The target was human RNA-binding protein 39, with the sequence: MIDNLTPEERDARTVFCMQLAARIRPRDLEEFFSTVGKVRDVRMISDRNSRRSKGIAYVEFVDVSSVPLAIGLTGQRVLGVPIIVQASQAEKNRAAA

The starting design was a 70-residue minibinder: GAIERIRNAKSPEEALEIFRRFLANPEDYPDEDPEDVLVALFDVLSPGLIELMFEAMALFHRYELRRAAQ

The site was a face of the target's β-sheet, where Phe16, Met18, Ile45, Ile56 and Tyr58 offered nonpolar surface, bordered by charged Asp11, Arg43, Asp47, Arg48 and Lys54. The binder covered it with helices 3 and 4. All structures and binding effects described here were computed, not measured in a laboratory. Each variant was built on the best design so far, called the template, and compared with it.

Once L38A and F42Q were made in helix 3, the predicted interaction was undermined. Leu38 had rested on the target's Ile45, which alanine no longer reached. Gln42 still met the target's Ile56, but replaced a ring with a polar amide. Neighbouring contacts also lapsed, suggesting that this patch needed nonpolar bulk, though the mutations could not be judged separately.

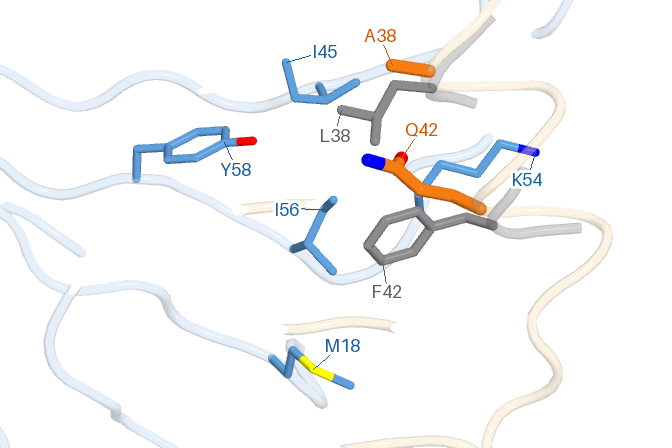
F42Q and L38A near the target's Ile45 and Ile56, with old side chains gray, new ones orange and target residues blue. Here and below, any dashes link polar atoms that lie close in one sampled model; only those that persist from model to model count as bonds in the text.

As far as predicted binding went, H61F in helix 4 was neutral. Phenylalanine kept histidine's contacts with the target's Asp11, Thr14, Phe16 and Tyr58 and added Ser88. Gains and losses elsewhere may have cancelled, and either flat ring appeared to fit.

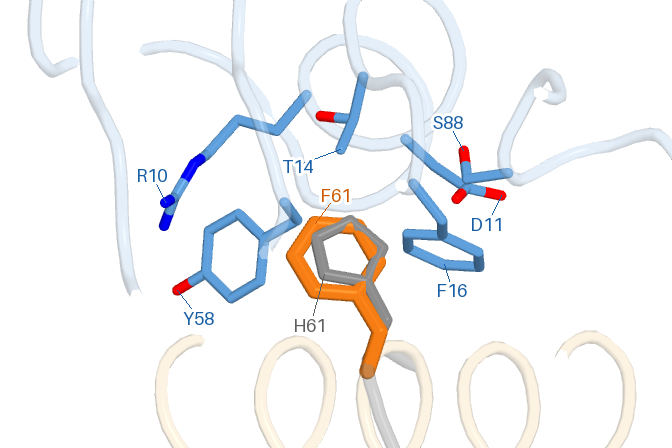
H61F among the target's Asp11, Thr14, Phe16, Tyr58 and Ser88.

With L38T and M57F adopted, the target was predicted to be held more weakly. Thr38 lost contact with the target's Ile45. Phe57 reached more of the sheet than methionine had, including Ile45, but the backbone hydrogen bond to the target's Tyr58 disappeared. Touching more residues evidently did not guarantee a better fit.

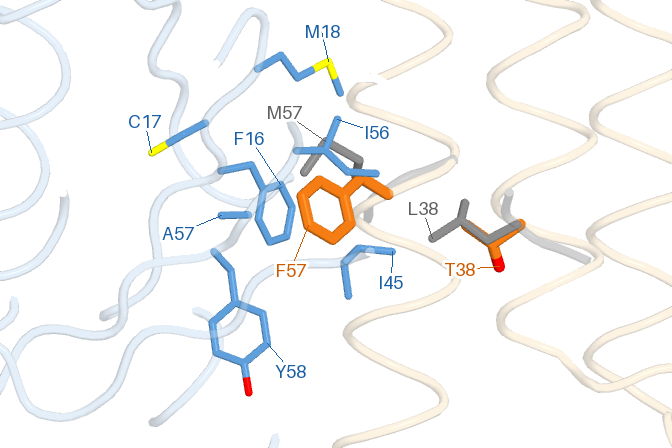
M57F and L38T with the target's Phe16, Met18, Ile45, Ile56 and Tyr58.

Bearing I50Y, the binder was expected to bind with about unchanged strength. Ile50, in helix 4, had leaned on the target's Met18. Tyrosine kept that contact, reached Ile84 and hydrogen-bonded to Gln19. The additions brought no clear benefit, perhaps because a hydrogen bond at an interface's edge competes with water.

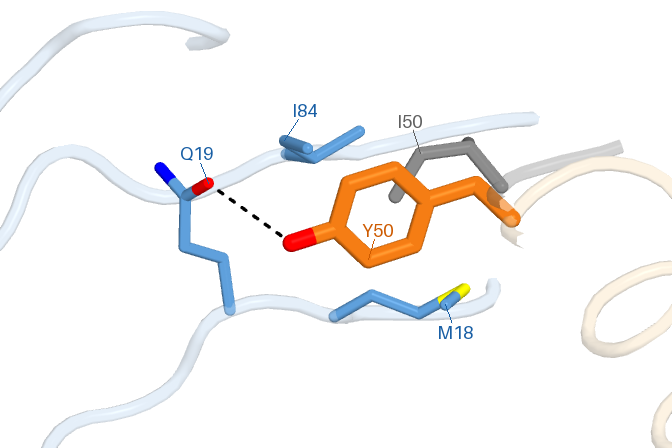
I50Y beside the target's Met18, Gln19 and Ile84.

Following V39L and F54L, predicted binding was essentially unaltered. Leu39 traded the target's Asp47 for Ile45 while staying against Lys54. Leu54 gave up the target's Ile84 but still covered Phe16, Met18 and Gln86. Both positions remained hydrophobic, which probably made the pair tolerable.

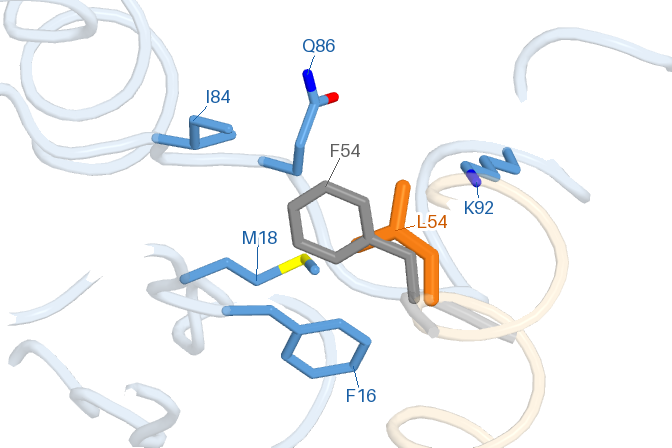
F54L against the target's Phe16, Met18, Ile84 and Gln86.

Once D43A, I50S and H61E were made, the binder was predicted to grip far more loosely, and no reliable bound arrangement emerged. In the template, these positions had supplied a salt bridge to the target's Lys54, packing against Met18, and a ring beside Phe16 and Tyr58. Glu61 would also have brought negative charge near the target's Asp11. Any of these changes could have contributed.

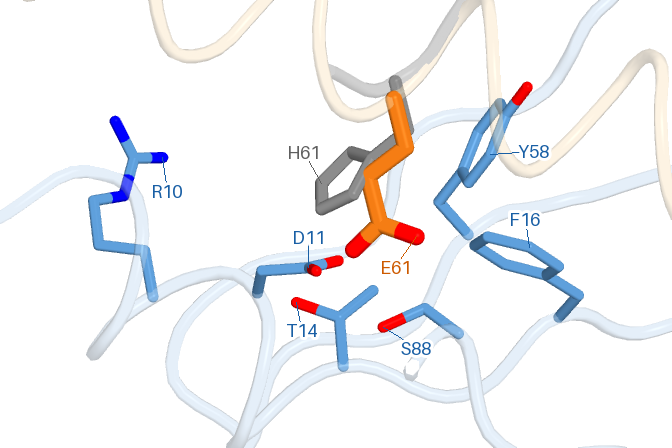
H61E laid onto the template's pose, near the target's Asp11, Phe16 and Tyr58.

With D36M, V39E and D43P in helix 3, the computed interaction was undermined. The binder's Asp36 and Asp43 had formed salt bridges with the target's Arg48 and Lys54, and both were lost. Glu39 only grazed the target's Ser46 and Arg48, where valine had nestled against Asp47 and Lys54. Proline, lacking a backbone NH, may also have strained the helix.

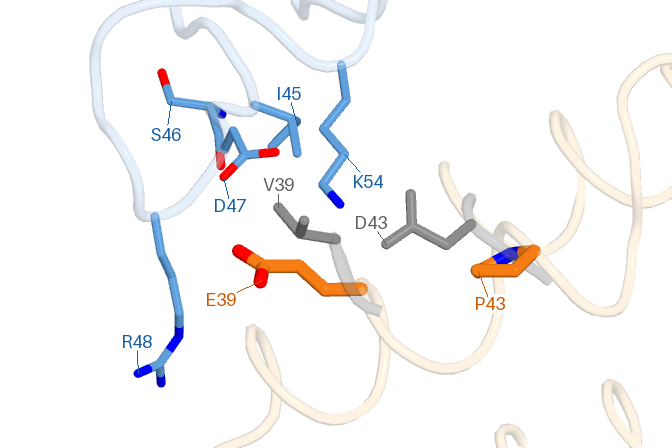
V39E and D43P near the target's Ser46, Asp47, Arg48 and Lys54.

For predicted binding, the combination of D33E, E35Q and I50R was neutral. Salt bridges from the binder's loop residue Asp33 to the target's Arg48, and from Glu35 to Arg43, both vanished. Arg50 kept the target's Met18 and added Ile84 and a hydrogen bond to Gln19. Either those bridges mattered little or the arginine compensated.

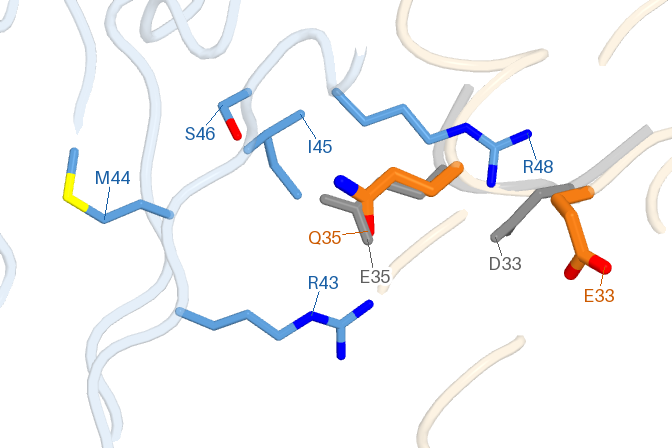
E35Q and D33E near the target's Arg43, Ile45 and Arg48.

When D33A and L65E were adopted, the modelled hold on the target was weaker. Ala33 lost the bridge to the target's Arg48. Leu65, late in helix 4, had lain against the target's Pro7, Arg10 and Asp11, whereas glutamate abandoned that packing and sat near the like-charged Asp11. Since the Asp33 bridge had been lost before without a net cost, L65E was the likelier cause.

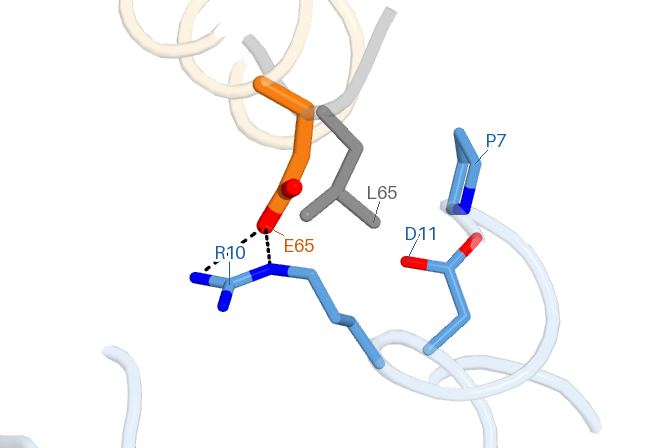
L65E beside the target's Pro7, Arg10 and Asp11.

Bearing E64D, the binder had about the same predicted affinity. The shorter acid in helix 4 still formed a salt bridge with the target's Arg43, so reach did not seem limiting. The starting design remained the template.

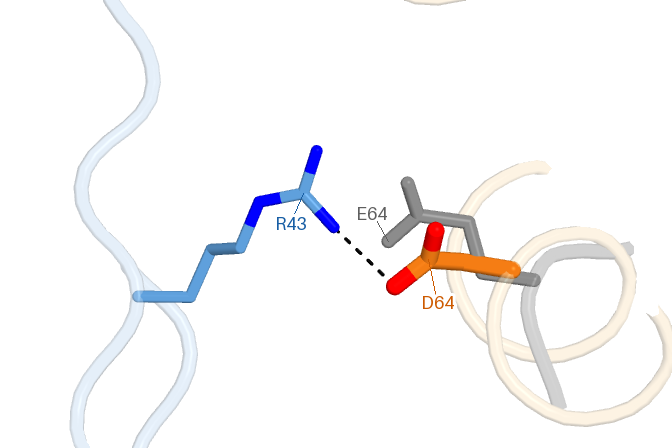
E64D opposite the target's Arg43.

Following F60H, predicted binding was enhanced. Phe60, in helix 4, had simply rested against the target's Tyr58. Histidine preserved that packing and added a hydrogen bond to the same residue, plausibly because it combines a flat ring with polar nitrogens. This variant became the template.

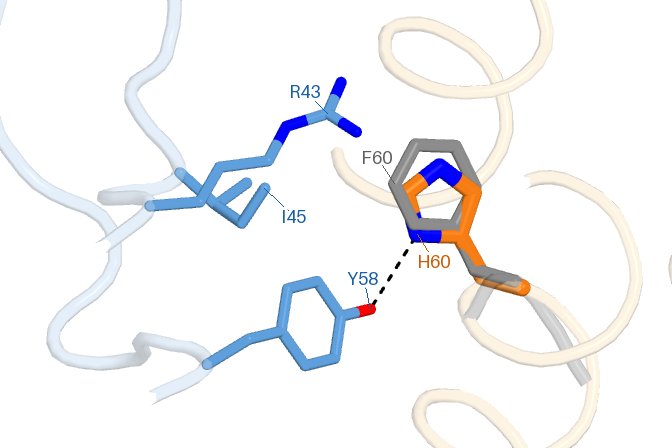
F60H with the target's Tyr58, Arg43 and Ile45.

Once I50R, M53A and E55A were made in helix 4, the binder was expected to grip more tightly. Arg50 lay against the target's Ile84 instead of Met18, while the small Ala53 still touched Met18. Glu55 had lacked a stable contact, and alanine merely brushed the target's Asn93. Alanine's preference for helices may have helped, but the contacts did not explain the gain. All three mutations entered the template.

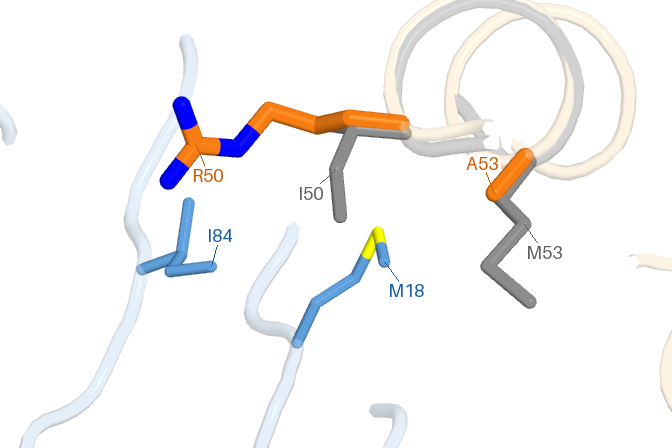
I50R and M53A near the target's Met18 and Ile84.

After E4A and L38F were made, the predicted interaction was severely undermined, and the binder took a different pose. Position 4, in helix 1, made no lasting target contact with either side chain. Phe38 kept leucine's contact with the target's Ile45 and added Tyr58, but within that altered arrangement, so the cause was unclear.

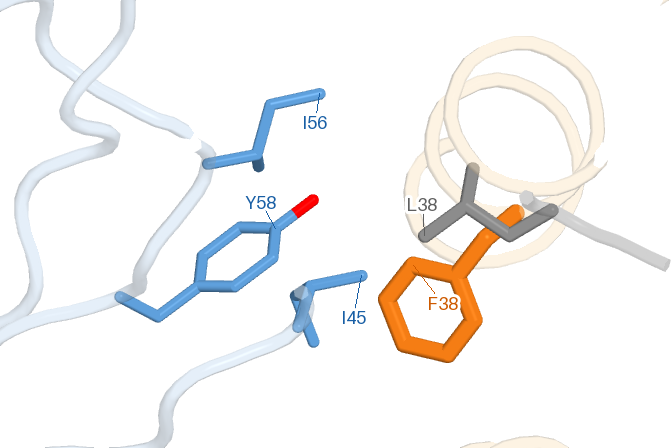
L38F with the target's Ile45, Ile56 and Tyr58.

In terms of predicted binding, L38F together with L49N was beneficial. This time Phe38 spanned the target's Ile45 and Ile56, and the binder's Phe42 gained Met18, although Met57 lost its backbone hydrogen bond. Position 49, in a binder loop, stayed off the target. The ring may have filled the hydrophobic patch better, but its opposite outcomes with different partners meant it could not take sole credit. Both mutations were carried forward.

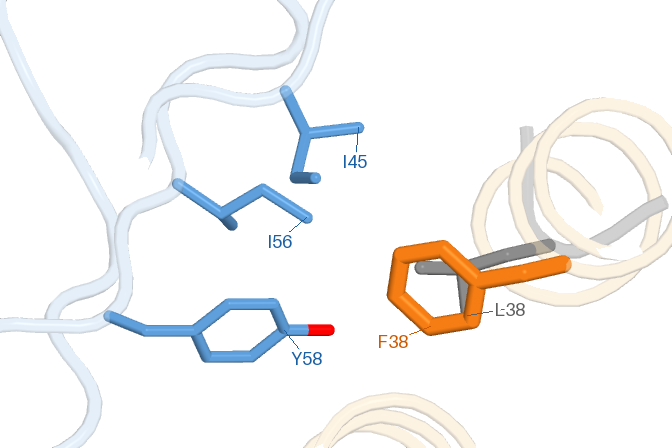
L38F alongside the target's Ile45, Ile56 and Tyr58.

With E4A and F42I adopted, the target was predicted to be held about equally tightly. Ile42 kept the target's Ile56 but lost phenylalanine's contacts with Met18 and Lys54. Perhaps in compensation, the binder's Ala53 regained Met18 and Met57 recovered its hydrogen bond to Tyr58. Ala4 again stayed clear of the target, and its tolerance here argued against blaming it alone for the earlier drop.

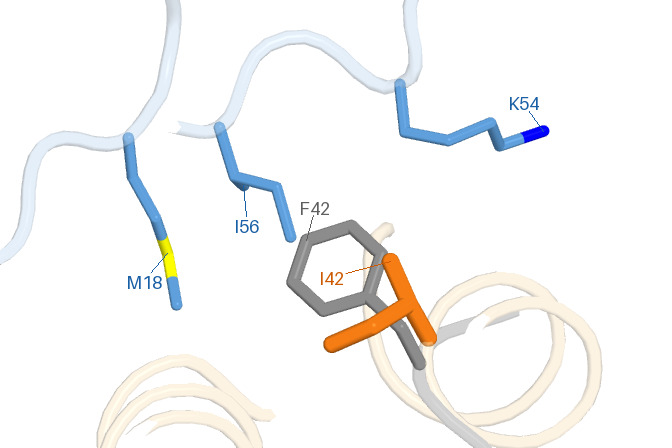
F42I near the target's Met18, Lys54 and Ile56.

Bearing D33E, F42I and A58G, the binder showed roughly unchanged computed affinity. Glu33 lost the salt bridge to the target's Arg48, and Ile42 again retained only Ile56. Gly58, in helix 4, scarcely reached the target's Phe16, on which alanine had rested. The same Ala53 and Met57 contacts returned, possibly offsetting these losses.

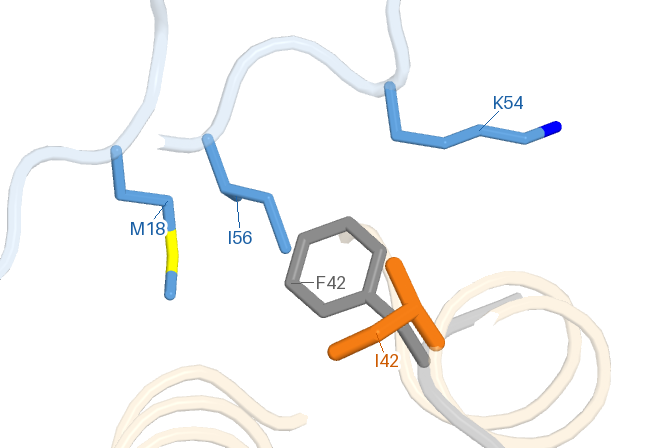
F42I with the target's Met18, Lys54 and Ile56.

Following A58L, predicted binding was sharply reduced. Leucine kept alanine's contact with the target's Phe16 and reached Ser88. However, the binder's His60 stopped packing against Tyr58, and Arg62 lost a hydrogen bond to the backbone of Ser88. Given that glycine had been tolerated, leucine was probably too bulky and disturbed the seating of helix 4.

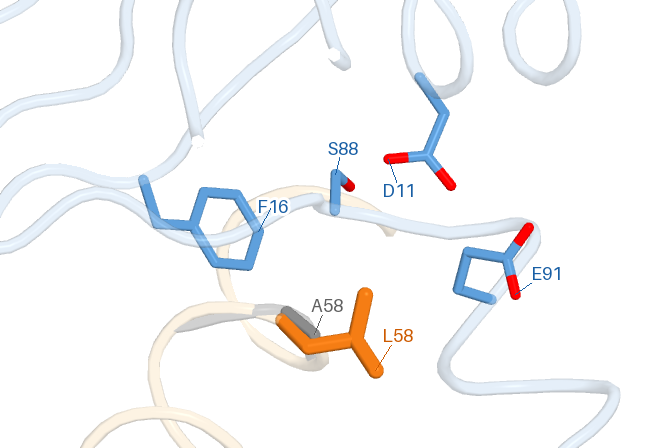
A58L near the target's Asp11, Phe16, Ser88 and Glu91.

The best design overall carried L38F, L49N, I50R, M53A, E55A and F60H. It had a confidently modelled interface and was predicted to bind far better than the start: GAIERIRNAKSPEEALEIFRRFLANPEDYPDEDPEDVFVALFDVLSPGNRELAFAAMALHHRYELRRAAQ

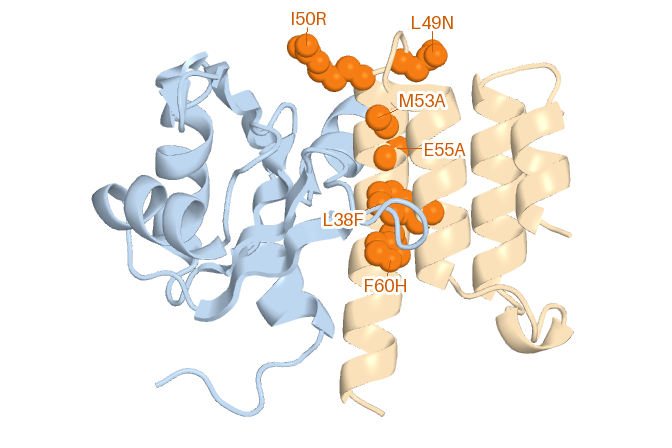
The final complex, with the target pale blue, the binder pale orange and side chains that differ from the start as orange spheres.

Taken together, the predictions favored nonpolar cover for the target's sheet. Binder positions 38 and 42 suited substantial hydrophobic side chains over Ile45 and Ile56, with Phe38 depending on its accompanying mutation. Phe54 and Met57 covered the target's Phe16 and Met18, while position 58 needed to stay small. Histidine at 60 could both pack and hydrogen-bond with the target's Tyr58, position 61 accepted histidine or phenylalanine, and position 50 accommodated long or aromatic side chains near Ile84.

Around that core, the favored design placed acids at 36, 43 and 64 against the target's Arg48, Lys54 and Arg43, with Arg62 against Asp11 and Leu65 beside Pro7. The bridges from binder positions 33 and 35 appeared more dispensable. The predictions most clearly disfavored bulk at 58. Less certainly, because the mutations came in groups, they argued against small or polar residues at 38, acids at 61 or 65 near the target's Asp11, and stripping the acids from 36 and 43.